# Designing a minibinder against a phage protein from Eubacteriales

Target phage protein: MIETVILEYLNQNLDVPVYMERPEKDIGEFVVLEKLGAGRTDHITKATFALQSFGNTLFRAAEINEEVKAAMDDLILLTEISRSQLNSDYNYTDTEKKRYRYQAVYDVTHY

Starting minibinder: NRERIRKLRELLAEIGARERTAELERIVRDAAELEERSARLAALPPDSPEYEEEKRAYKAEFKEIYRRALLERKRQRQ

A model of the two together, with the target as the first chain:
């Protein structure tokens, strides 16, 4: 699964842990990698990922988001990846759970 | 961090099994030095400013070495 490849890469390249789902103990700084959807045309898959950066302050969430974007921009270093493109990113603070969060959405093309 | 070093060593072994280049040799030497840095980090008091500074330096160097390894693997496959 391509999301597992991306997860391992991110855990090697980021200073905070990366999970594929929000951890039970929702505290501290981390990133959640979520596959939003995928489609295949011919032998090429295009997938959309959300990367949610949780920080103890809004500034920390923004800093982690910048690190995530730098790592995702270099995703083409992975043999499986042919394209990685930032779609959008924004302040996505979870006001219900009072967690500072930024979200970056990436369009990833892979074999 | 021992897990990160182990995975880096596995990647470098994969690359070397396919082709040994001067760049790979430089990466292997830098990884060996990083492992020594990891040992020095383990010897520092964990709540000291020196530990935090050394930990940050270690992480930055690991990322650079890992990136160089990924680039080398990609070059072999082109």
């Amino acid at each position: 699964m391509i999301e597992t490849v991306i997860l391992e890469y991110l855990n090697q390249n980021l200073d905070v842990p990366v999970y594929m789902e929000r951890p039970e103990k929702d505290i501290g700084e981390f990133v959640v990698l979520e596959k939003l959807g995928a489609g295949r045309t011919d032998h090429i898959t295009k997938a959309t990922f959300a990367l949610q950066s949780f920080g103890n302050t809004l500034f920390r969430a923004a800093e982690i988001n910048e690190e995530v974007k730098a790592a995702m921009d270099d995703l083409i270093l992975l043999t499986e990846i042919s394209r990685s493109q930032l779609n959008s990113d924004y302040n996505y603070t979870d006001t219900e759970k009072k967690r500072y969060r930024y979200q970056a959405v990436y369009d990833v093309t892979h074999y | 961090n021992r897990e990160r070093i182990r995975k880096l060593r596995e990647l470098l072994a994969e690359i070397g099994a396919r082709e040994r280049t001067a760049e790979l040799e430089r990466i292997v030497r830098d990884a060996a030095e990083l492992e020594e840095r990891s040992a020095r980090l383990a010897a520092l008091p964990p709540d000291s400013p020196e530990y935090e500074e050394e930990k940050r330096a270690y992480k930055a160097e690991f990322k650079e070495i890992y990136r160089r390894a990924l680039l080398e693997r990609k070059r072999q496959r082109q």

All structures and effects described here are computed predictions, not measurements.

## 1. F62T + K63F

In the binder's third helix, F62 packs against target Q12, while K63 hydrogen-bonds to the backbone of target N13 and forms a salt bridge with target D15. Computed binding drops steeply, and no reliable pose emerges. Phenylalanine can make neither of the lysine's polar bonds, a plausible cause, although the two changes are not separated.

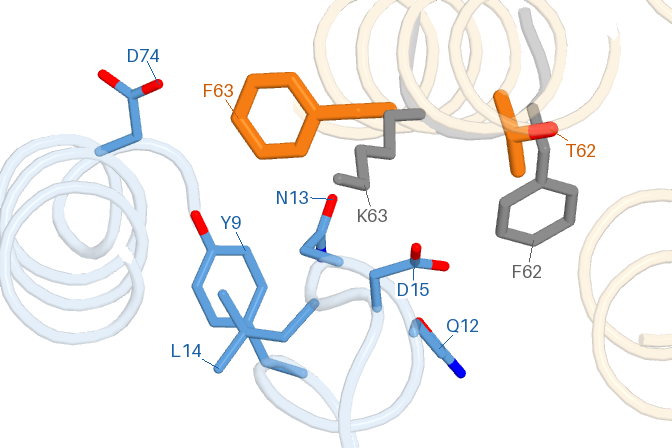
F62T + K63F near target Q12, N13 and D15, with old side chains gray, new ones orange and target residues blue. These views use one predicted model apiece and draw its polar contacts as dashes; the text counts only contacts that most of the models share.

## 2. F62N + R77L

F62 rests on target Q12, and binder R77, near the end of helix 3, rests on target T79. Predicted affinity rises, making this mutant the baseline. N62 has no steady contact, so the aromatic ring appears dispensable. The new leucine still packs on T79 and may suit its methyl group better than a charged side chain does.

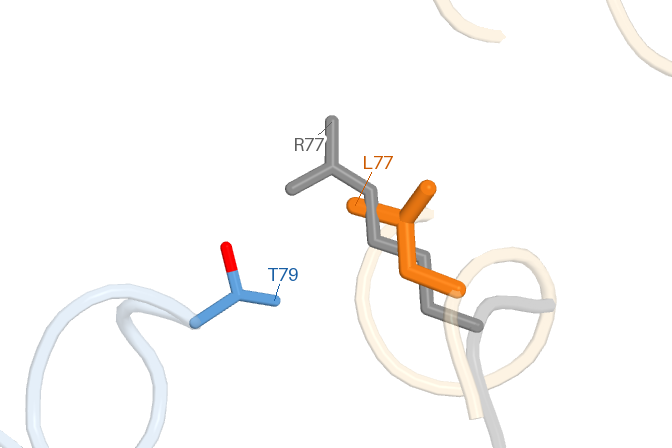
Binder R77L beside target T79.

## 3. K55R + K59L

Early in helix 3, K55 has no steady partner and K59 only grazes target D15. The calculation favors the pair, and both are kept. L59 packs against D15, R55 brushes it, and binder N62 gains a hydrogen bond to target Q12. These gains apparently outweigh the loss of K63's salt bridge to D15.

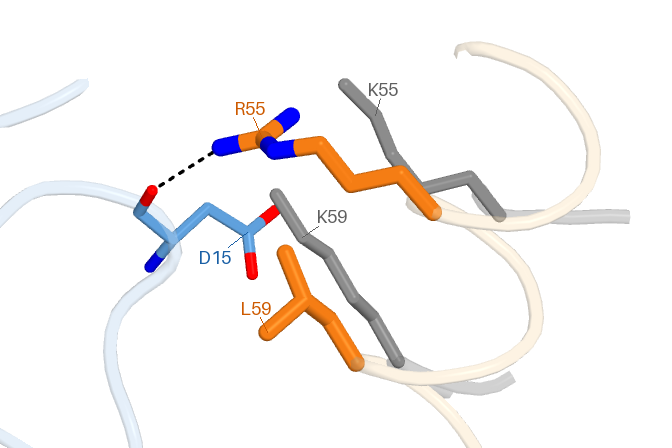
K55R + K59L beside target D15.

## 4. K63R + R67N

K63 now packs on target N13, while R67 pairs with target D74 and lies against target L77. The mutant ranks better and becomes the baseline. R63 restores the bonds to the N13 backbone and D15, and N67 hydrogen-bonds to N13 while still touching L77. Binding N13 from two positions may compensate for the lost D74 salt bridge, and for another lost between binder K7 and target E8.

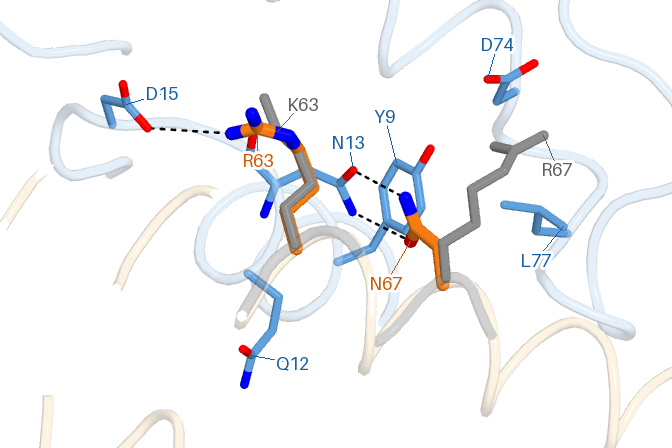
K63R + R67N near target N13, D15, D74 and L77.

## 5. L59T + L70Y

L59 packs on target D15, and L70 sits in a hydrophobic patch formed by target Y9, L77 and L78. Predicted affinity falls sharply, with no dependable model of the complex. Tyrosine may be too bulky and polar for the patch, though L59T could contribute.

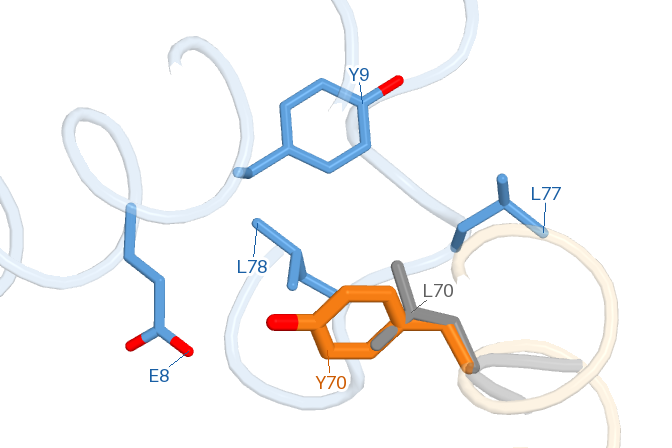
L70Y overlaid on the baseline pose, near target Y9, L77 and L78.

## 6. Y66N + N67R

Y66 covers target Y9 and Q12, and N67 contacts target N13 and L77. Computed binding goes down. N66 hydrogen-bonds to Q12 but no longer packs on Y9, and R67 only skims target D74 and L77. Binder R55 gains a salt bridge to target D15, which seems not to offset the lost aromatic packing and the missing bonds from positions 62 and 67.

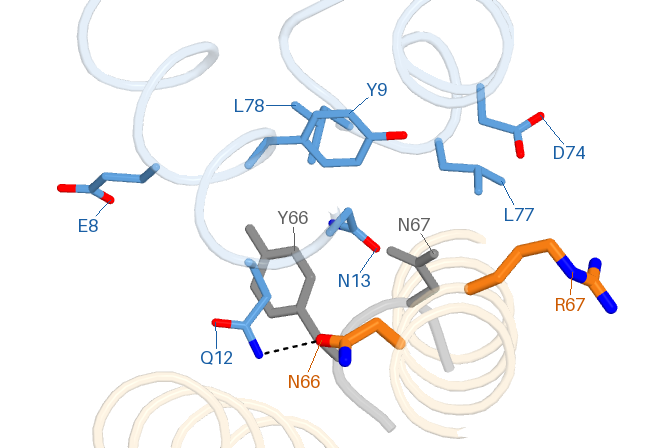
Y66N + N67R near target Y9, Q12, N13, D74 and L77.

## 7. L70Y + K74W

L70 occupies the hydrophobic patch, while binder K74 hydrogen-bonds to the backbone of target I76 and packs on target T79. The calculation strongly disfavors this mutant and cannot place it confidently. L70Y recurs from mutant 5, which adds to the suspicion of crowding, but tryptophan also removes the flexible amine that reaches I76.

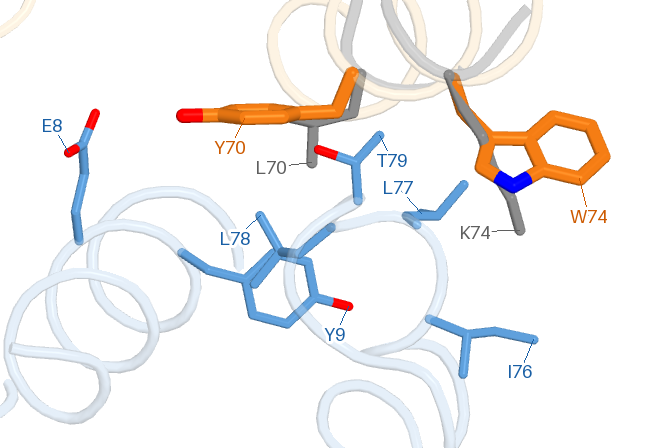
L70Y + K74W overlaid on the baseline pose, near target Y9 and I76 through T79.

## 8. R55H + K74Y

R55 and K74 donate hydrogen bonds to the target backbone at D15 and I76, respectively. The mutant ranks far worse, and its pose is uncertain. Both changes replace a long, positive side chain with a rigid ring that may be unable to reach the same backbone oxygen.

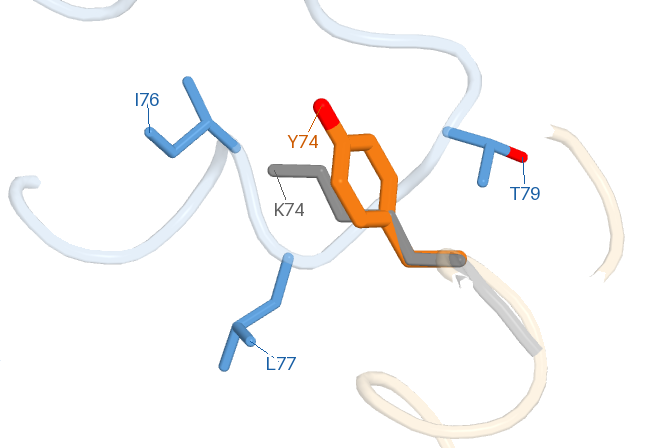
K74Y overlaid on the baseline pose, near target I76, L77 and T79.

## 9. K7N + Y66V

K7, in the binder's first helix, packs on target E8, and Y66 lies over target Y9 and Q12. Computed binding goes down a long way. The binder adopts a different pose, with V66 against target L77 and L78 and N7 just brushing L77. The shorter side chains may fail to hold it on the target helix bearing E8, Y9 and Q12.

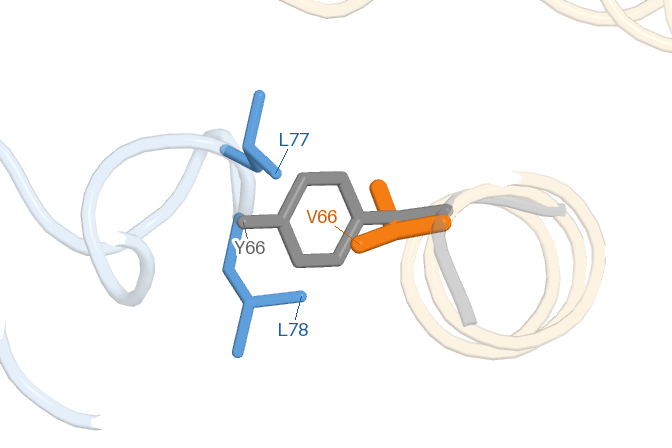
Y66V near target L77 and L78, with the earlier binder overlaid on the mutant's pose.

## 10. L8N + Y66T

Binder L8 makes slight contact with target Q12, which Y66 packs on along with Y9. The result is a large fall in predicted affinity, without a credible pose. Threonine cannot cover the same area as tyrosine, and a polar residue at position 8 might also disturb packing between the binder's helices.

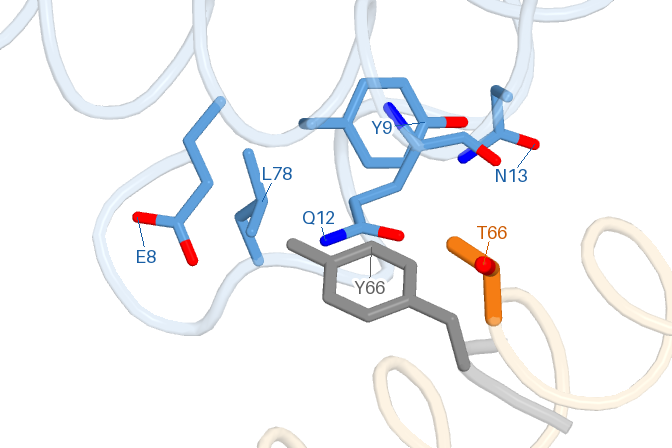
Y66T overlaid on the baseline pose, near target Y9 and Q12.

## 11. E3D + R4Y

In helix 1, E3 grazes target Q12, while R4 packs on it and hydrogen-bonds to it and to the backbone of target N11. This mutant ranks worse. D3 behaves much like E3, and Y4 keeps the packing but loses the hydrogen bonds. Arginine probably suits this site because backbone oxygens at the end of a helix are free to accept its hydrogen bonds.

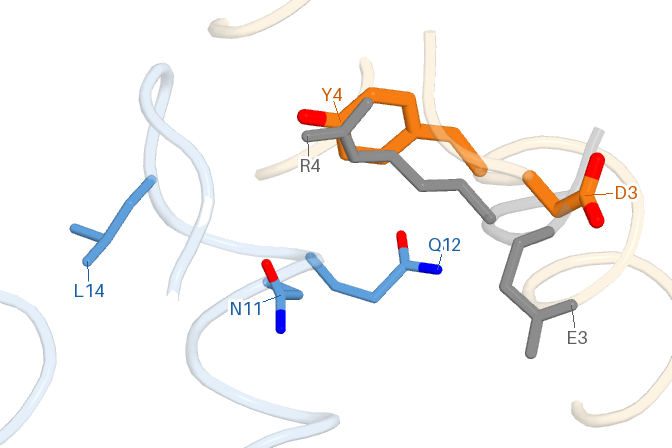
E3D + R4Y near target N11, Q12 and L14.

## 12. N62R + L77V

N62 hydrogen-bonds to target Q12, and binder L77 packs on target T79. Computed binding is essentially unchanged, so the baseline stays. R62 bonds to the backbone of target N11 instead, and V77 still meets T79. Each change seems to trade one contact for a comparable one, though opposing effects could be cancelling.

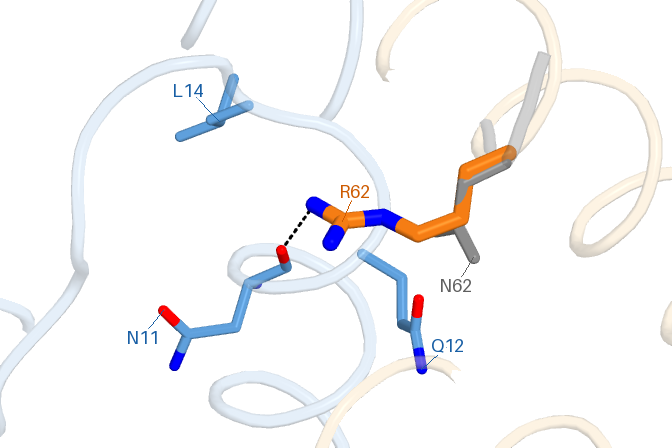
N62R near target N11, Q12 and L14.

## 13. Y66S + R73V

Y66 packs on target Y9 and Q12, whereas R73 lies at the margin, lightly touching target L78 and E80. Predicted affinity falls heavily, and no trustworthy pose is found. Since R73 makes so little contact, shrinking the tyrosine to serine is the likelier cause.

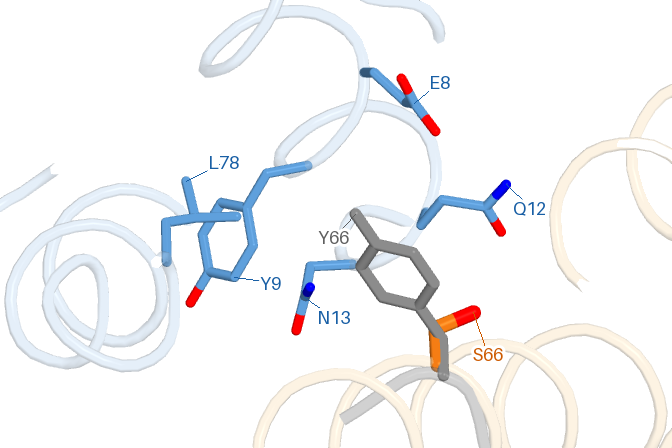
Y66S overlaid on the baseline pose, near target Y9, Q12 and N13.

## 14. Y66S + K74N

Y66 lies against target Y9 and Q12, and K74 reaches target I76 and T79. The pair is strongly disfavored by the calculation, which leaves the binder's position unresolved. Serine again removes the ring, and asparagine is probably too short to replace the lysine's backbone bond.

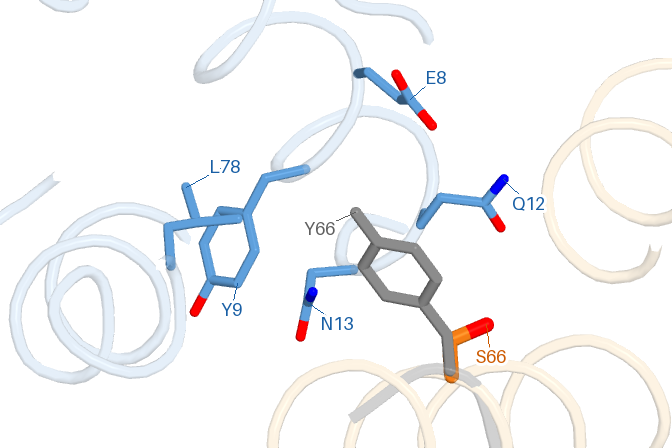
Y66S overlaid on the baseline pose, near target E8, Y9 and Q12.

## 15. Y66F + K74Q

Here Y66 keeps the ring that faces target Y9 and Q12, while K74, the partner of target I76, becomes a neutral amide. Computed binding goes down sharply, with no reliable pose. The ring alone does not rescue this pair: the tyrosine hydroxyl, the lysine's charge and reach, or both may matter.

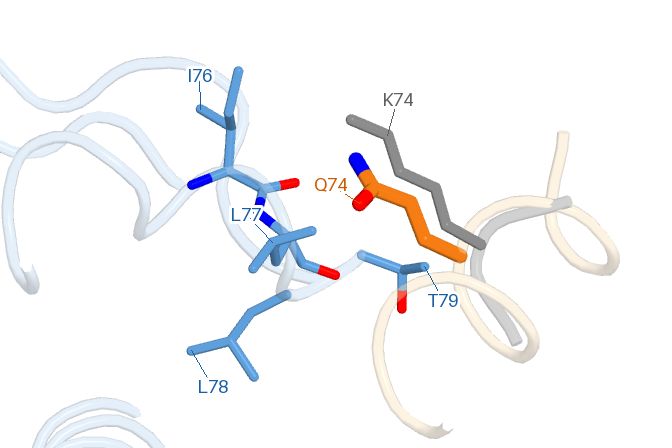
K74Q overlaid on the baseline pose, near target I76 and T79.

## 16. R4K + Y66N

R4 binds target N11 and Q12, and Y66 packs on target Y9 and Q12. The mutant ranks much worse and cannot be positioned with confidence. Y66N retained a pose in mutant 6, alongside N67R, which suggests that R4K adds harm. Lysine keeps the charge but lacks arginine's broad array of hydrogen-bond donors.

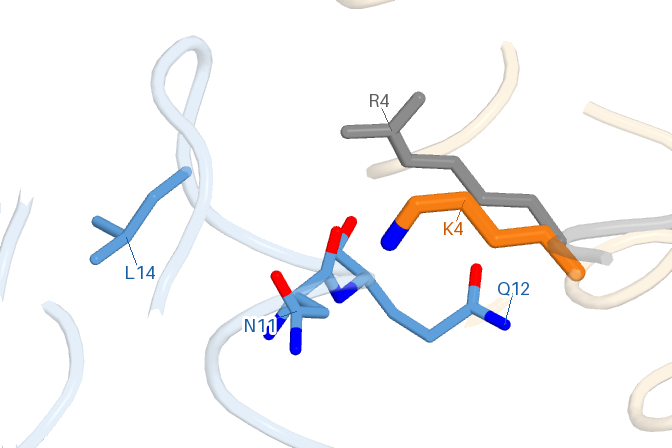
R4K overlaid on the baseline pose, near target N11, Q12 and L14.

## 17. L59Y + L77Q

The binder's L59 and L77 pack on target D15 and T79, at opposite ends of the interface. Predicted affinity drops greatly, and the pose becomes unreliable. Tyrosine might crowd D15, but the contacts do not settle the cause. Polarity alone is a weak explanation at position 77, which began as arginine.

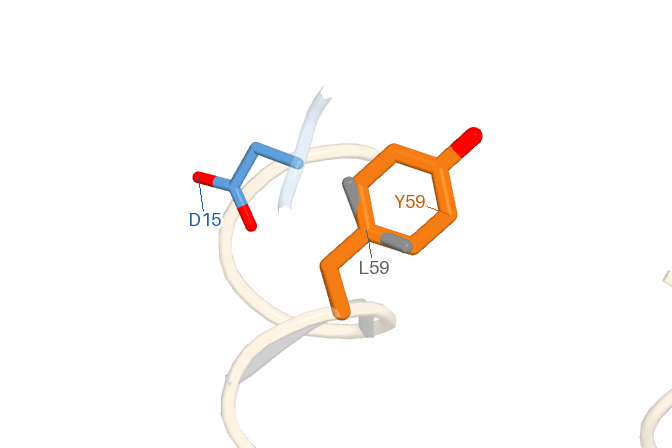
L59Y overlaid on the baseline pose, beside target D15.

## 18. L59G + E61M

L59 packs on target D15, while nearby E61 has no steady target contact. The calculation favors this mutant, and both changes are kept. G59 only grazes D15, M61 makes no steady contact, and binder R4 gains a hydrogen bond to the backbone of target Q12. The leucine's packing thus appears unnecessary. Removing its bulk may let the binder settle, but the contacts do not reveal which change helps.

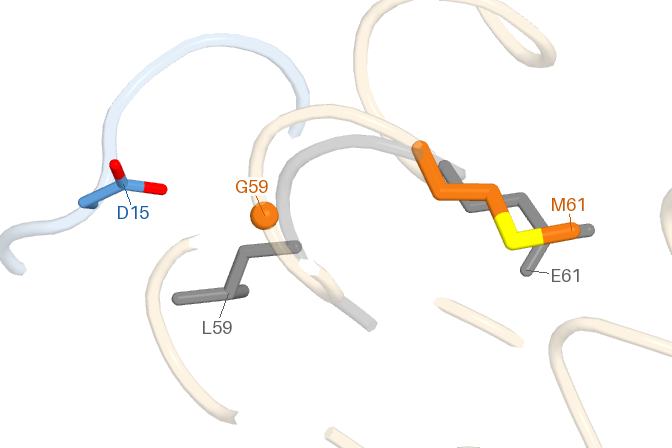
L59G + E61M near target D15.

## What the predictions favor

Mutant 18 is the best design overall. It carries K55R, K59G, E61M, F62N, K63R, R67N and R77L, has a confidently modelled interface, and ranks far better than the start.

Final minibinder: NRERIRKLRELLAEIGARERTAELERIVRDAAELEERSARLAALPPDSPEYEEERRAYGAMNREIYNRALLERKRQLQ

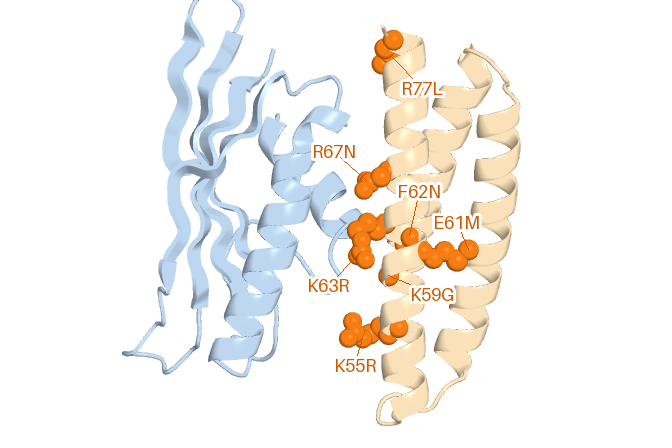
The final complex, with the target pale blue, the binder pale orange and side chains that differ from the start as orange spheres.

The predictions favor hydrogen-bond donors around target N11 through D15, where a helix ends and exposes its backbone. Binder R4, R55 and R63 reach that backbone, while N62 and N67 bond to target Q12 and N13. Position 62 also appears to accept arginine. Salt bridges seem less important, since favored mutants sometimes lose them.

Beside this polar site, the favored arrangement has binder Y66 over target Y9 and Q12, L70 among target Y9, L77 and L78, and L71 against target L77. Farther along, binder K74 bonds to the backbone of target I76, and leucine or valine at binder position 77 covers target T79. Position 59 needs no side chain.

Changes to avoid are replacing R4, Y66 or K74, or putting an aromatic ring at 59, 63 or 70. Every mutant with such a change ranks worse, although each carries two changes, so individual blame remains an inference.